The target was a cytosolic protein from Bacteroidales, possibly a single domain of it.

Target sequence: MSFYYPYRFVQNFEGKSGHLLSKRLYSFKSTKSNLTYWVWVELYDYNVYAIKFHLKNHRHSKRKYNILSSTFEPRTIIHTCINIMLDIYHQDDHASFGFIGSNLDEEGIDNTKRFRFYSKIMATNFSDKYFLHTELKDKSAYLMVNKIELENNPNLINDIQDAFTEQYEYFD

Starting binder sequence: MSKENKLYLKGFLKANSKQQEVWIKDLKAFAKMSIRAIKSPSSPKTEQDLKDMKEILKEDKKLLKLLKKIYKKEQAEKQ

All structures and binding effects described here were computed, and experiments would be needed to confirm them.

For the binder carrying W23Y, predicted association with the target was on par with that of the parent sequence, here the starting design. In the binder's second helix, W23 had rested against target K32 and F72. The smaller tyrosine kept K32 but lost F72, while binder V22 gained contact with K32. The indole's reach to F72 appeared dispensable. The change was not kept.

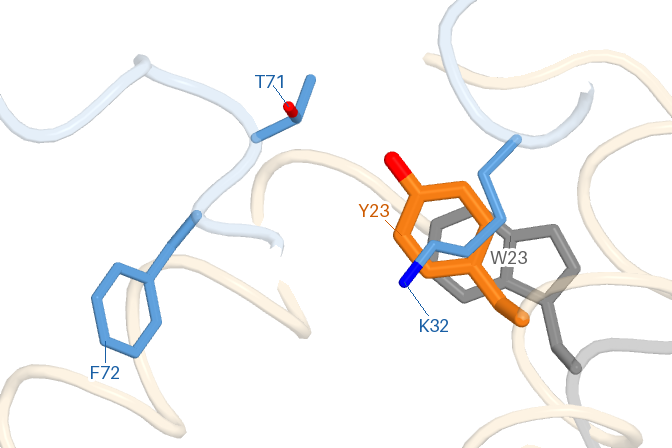
W23Y with target K32, T71 and F72, showing the old side chain in gray, the new one in orange and the target's residues in blue. Only one of the repeated predictions is pictured each time, with dashes for its possible hydrogen bonds; the description keeps to bonds found in a majority of the models.

For the D49T mutant, the computed result was a loss in binding relative to the parent sequence. D49, in the third helix, had formed salt bridges with target R116 and K120, although it also lay near the like charge of target E135. Threonine only grazed K120. Elsewhere, binder V22 gained target K32, W23 lost target F72, and P44 lost target H133. Pairing with the basic residues probably mattered more than relief from E135, and the aspartate stayed.

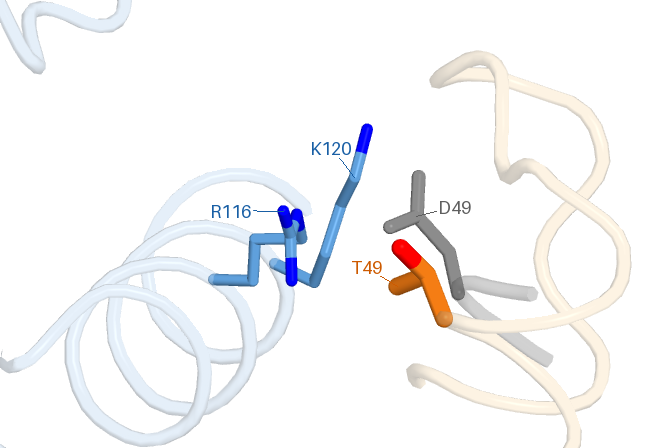
D49T with target R116 and K120.

Carrying S43V, the binder was predicted to improve on the parent sequence in binding. In the loop between the second and third helices, S43 had made only glancing contact with target K120, A123, H133 and Y142. Valine settled against K120, A123 and T124 on a target helix, though binder W23 lost target F72. Its branched, nonpolar side chain plausibly suited the methyl groups of A123 and T124 and the hydrocarbon stem of K120. This mutant became the parent sequence.

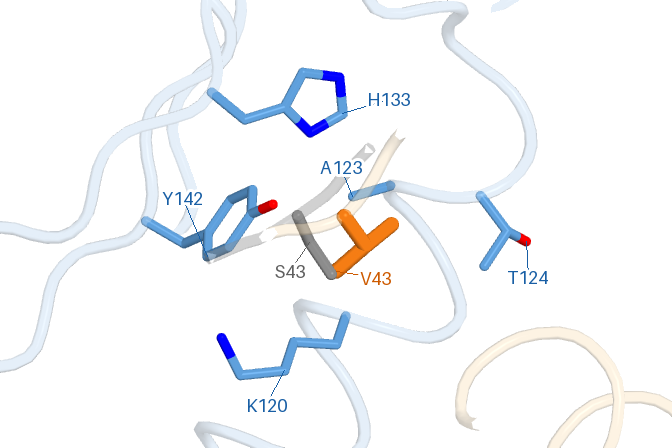
S43V with target K120, A123, T124, H133 and Y142.

According to the model, Y8A/K25L probably lowered affinity for the target. Y8, in the first helix, had hydrogen-bonded to target K32, whereas alanine lay against target F72. K25, in the second helix, had leaned on target F3, which leucine scarcely reached. Binder W23 regained F72, and V43 and P44 gained target Y142, but binder S42 lost its hydrogen bond to the backbone of target D128. The lost hydrogen bonds may have outweighed the added packing, though the effects of the two changes could not be separated. Neither was carried forward.

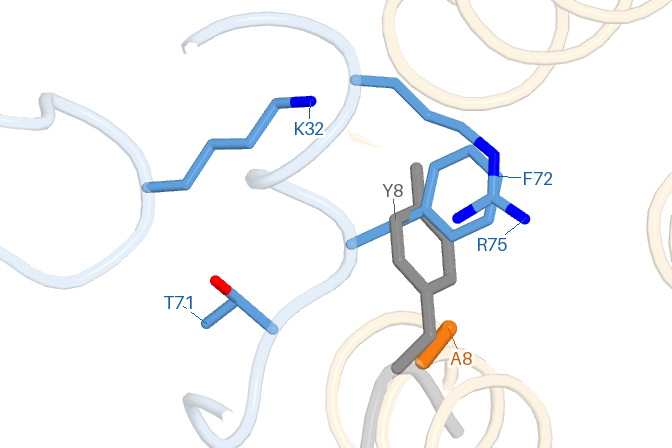
Y8A with target K32, T71, F72 and R75.

Next to the parent sequence, the D26A mutant was predicted to bind about equally well. D26, in the second helix, had contacted target F3 and formed a salt bridge with target K32. Alanine merely brushed F3, K32 and target H79. This salt bridge seemed to contribute little overall, perhaps because its attraction was offset by the cost of drawing charged groups away from water. D26 was retained.

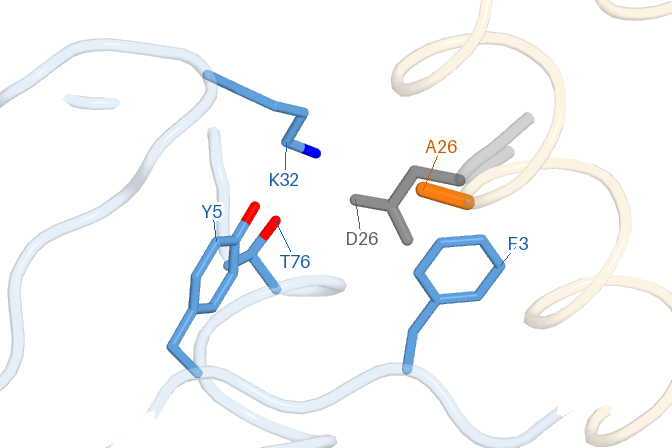
D26A with target F3, Y5, K32 and T76.

The K45R mutant's modelled affinity was seemingly lower than that of the parent sequence. At this loop position, lysine and arginine alike made only marginal contact with target K120, so the direct contacts did not explain the result. Binder D52 gained a salt bridge with target R116, but F30 lost target I78, and S42 lost its hydrogen bonds to target D128. The larger side chain may have unsettled the loop, and the change was dropped.

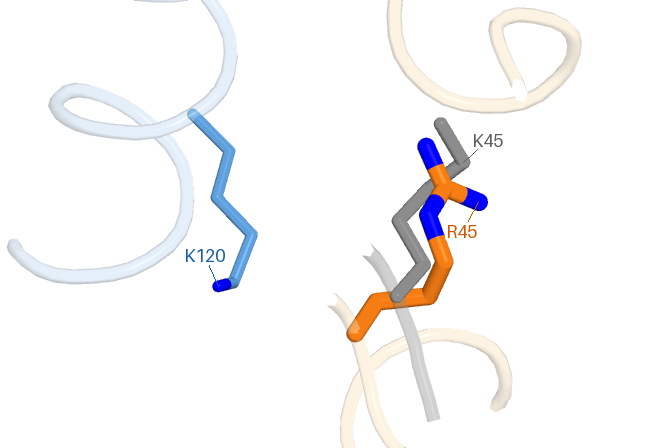
K45R with target K120.

With I56V, predicted association was level with that of the parent sequence. I56, in the third helix, had sat against target R114 and F117. Valine held the same partners, and binder W23 regained target F72. A nonpolar side chain shorter by one carbon apparently served just as well, and the parent sequence stood.

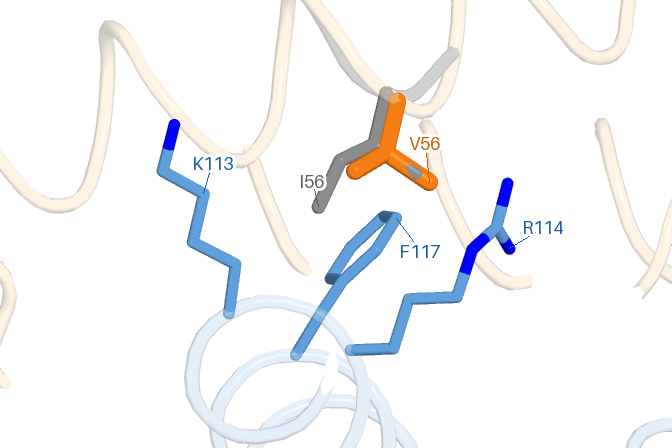
I56V with target K113, R114 and F117.

Computed binding for V22E/I56F came out at parity with the parent sequence. V22, in the second helix, had been in contact with target K32, but glutamate formed no salt bridge there and only skimmed target T31. F56 kept R114 and F117 and extended to target K113. Binder Y8 and W23 gained target F72, and F30 gained target F3 while losing I78. Binder S2 lost its hydrogen bond to R114. Either both changes were neutral or their effects cancelled, and the mutant was set aside.

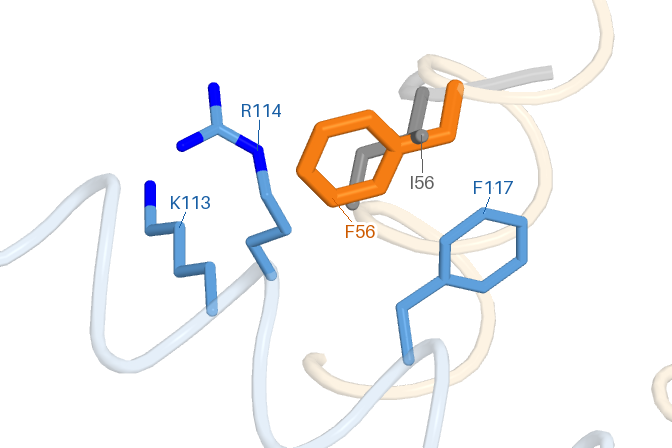
I56F with target K113, R114 and F117.

Carrying F30W/I56F, the binder showed improved predicted binding relative to the parent sequence. F30, in the second helix, had nestled among target R75, I78, Y118 and I121. Tryptophan kept all of these and also reached target F3, while F56 again added K113 to R114 and F117. Binder L7 gained target T71, W23 gained F72 and M33 gained F3, while S2 lost its hydrogen bond to R114. The larger rings plausibly covered more nonpolar surface, including the stems of the basic side chains. Neither change was tested alone, so the gain belonged to the pair. Both joined S43V in the new parent sequence.

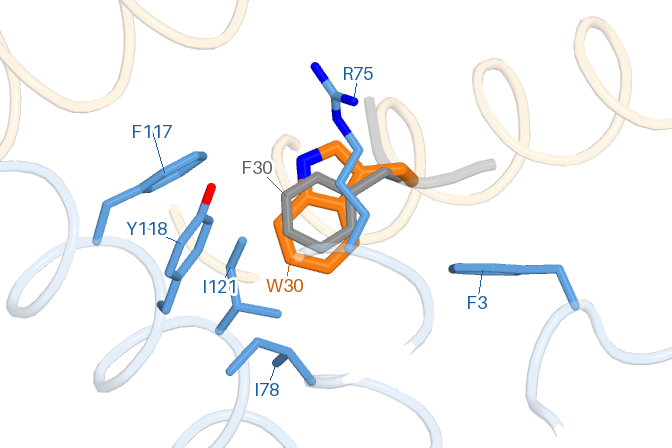
F30W with target F3, R75, I78, F117, Y118 and I121.

In the model, A29Q probably did not alter affinity. A29, in the second helix, had touched target F3, whereas glutamine found no lasting partner on the target. Binder M33 also lost target H79. Position 29 seemed to be a tolerant site at the edge of the interface, and the alanine remained.

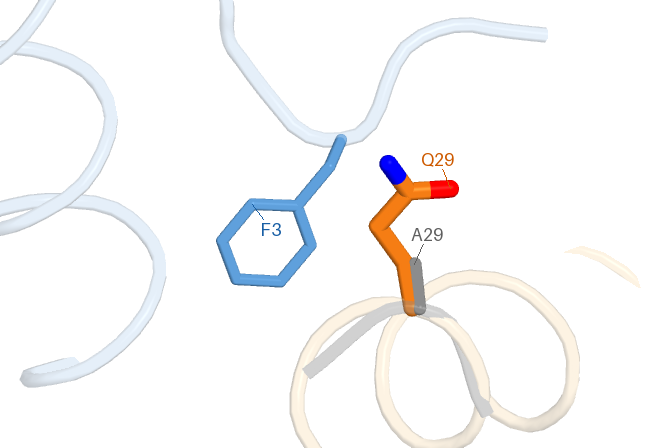
A29Q with target F3.

Compared with the parent sequence, D26E/R36K was predicted to bind worse. E26 preserved the aspartate's contact with target F3 and its salt bridge with K32, and added a hydrogen bond to target T76. Farther along the second helix, K36 lay against target T124, which R36 had hardly reached. However, binder W30 and M33 both lost F3. The new contacts may have come at the expense of nonpolar packing, although this mutant alone could not show which change was responsible. It was not kept.

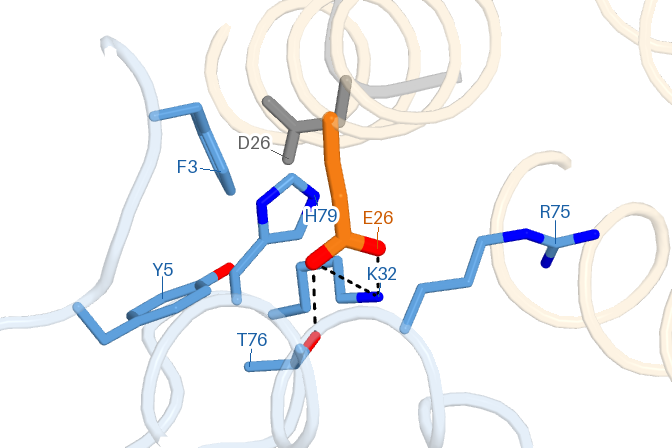
D26E with target F3, Y5, K32, R75, T76 and H79.

The predicted affinity of D26E/A29Q appeared lower than that of the parent sequence. E26 again paired with target K32 and hydrogen-bonded to T76, but this time lost F3. Q29 touched F3 as alanine had, and binder K25 gained it. Binder W30 and M33 again lost F3, and L7 lost target T71. Since A29Q alone had been neutral, D26E was the likelier cause. Given that alanine had been tolerated at position 26 in an earlier parent sequence, the extra length of glutamate may have disturbed the packing around F3. Both changes were discarded.

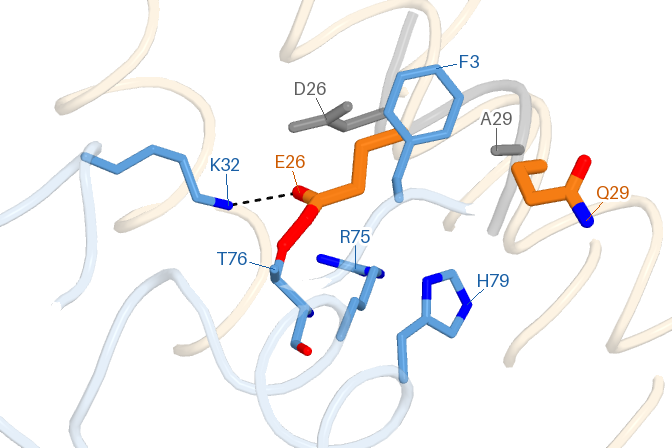
D26E/A29Q with target F3, K32, R75, T76 and H79.

For the binder carrying A29Q/S34T, modelled association was comparable to that of the parent sequence. Q29 maintained contact with target F3, and T34, also in the second helix, lay against target F117 as serine had. Binder W30 traded F3 for F117, V22 gained target K32, and W23 lost target F72. There seemed to be room for threonine's extra methyl group but no clear benefit from it, so the parent sequence was unchanged.

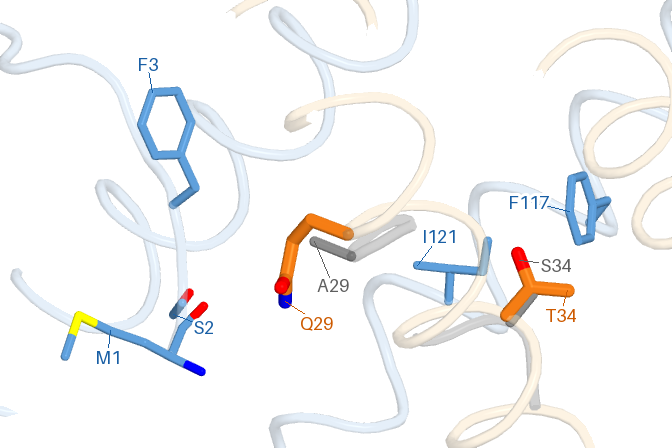
A29Q/S34T with target M1, S2, F3, F117 and I121.

For V43S, the computed result was a large loss in binding relative to the parent sequence. Returning to serine gave up valine's close fit against target K120, A123 and T124, leaving only faint contact with K120, H133 and Y142. Binder K45 gained K120, but S42 lost target S127. The reversal supported the inference that this site favored nonpolar bulk, now also with W30 and F56 present. Valine was retained.

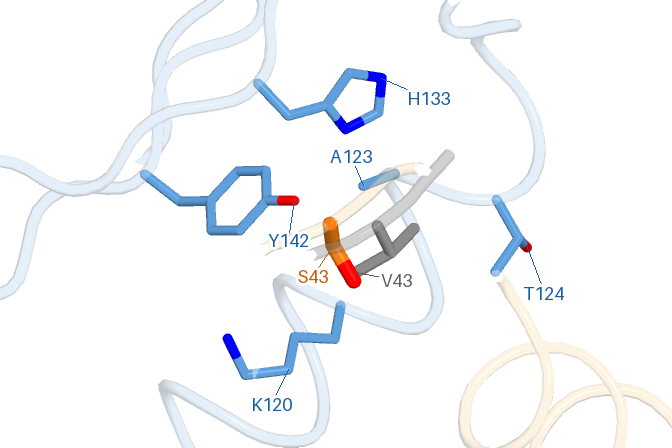
V43S with target K120, A123, T124, H133 and Y142.

Carrying V43T, the binder was impaired in predicted binding relative to the parent sequence, though less severely than with serine. Of valine's target partners, threonine held only A123. Binder P44 exchanged target H133 for Y142, K45 gained K120, and S42 lost S127. Threonine has nearly the shape of valine, with a hydroxyl in place of one methyl, so the loss suggested that nonpolar character mattered as well as branching. The change was not adopted.

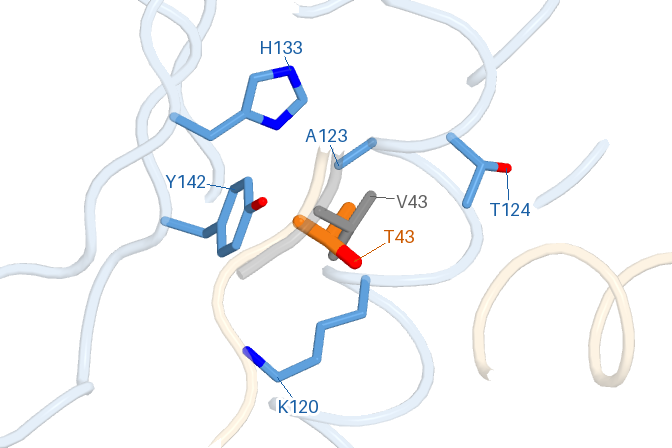
V43T with target K120, A123, T124, H133 and Y142.

The best design overall carried F30W/S43V/I56F. It was predicted to bind far better than the starting design, and its interface was modelled with confidence.

Final binder sequence: MSKENKLYLKGFLKANSKQQEVWIKDLKAWAKMSIRAIKSPSVPKTEQDLKDMKEFLKEDKKLLKLLKKIYKKEQAEKQ

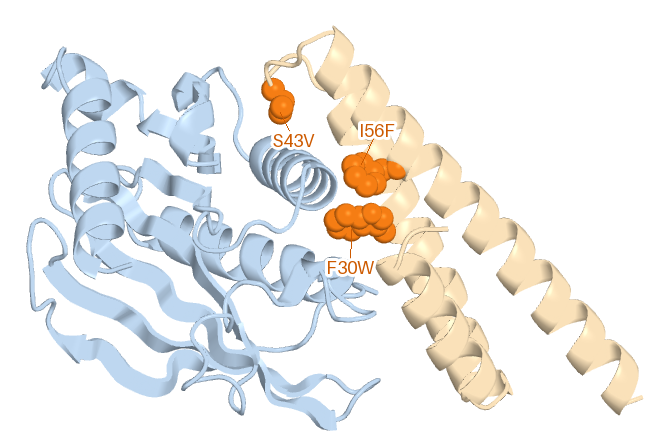
The whole final complex, with the target in pale blue, the binder in pale orange and the side chains that differ from the start as orange spheres.

The predictions most clearly favored a branched, nonpolar side chain at binder position 43, against target K120, A123 and T124, where valine outperformed both threonine and serine. They also favored W30 and F56 as a pair, with W30 among target F3, R75, I78, Y118 and I121, and F56 against target K113, R114 and F117. An acidic residue was preferred at binder position 49, facing target R116 and K120. Binder M33, A37 and M53 supplied further nonpolar contact around target F117 and I121, and binder E4, D52 and D60 paired with basic target residues, but these positions were never varied.

Binder W23Y, D26A, A29Q and I56V were tolerated without predicted gain, as was S34T alongside A29Q. The predictions argued against a small polar residue at position 43, removing the charge at 49, arginine at 45, the Y8A/K25L pair and probably glutamate at 26. Overall, they favored extending nonpolar contact along the target's helices while preserving the D49 salt bridges and the seating of the binder's loop near target D128.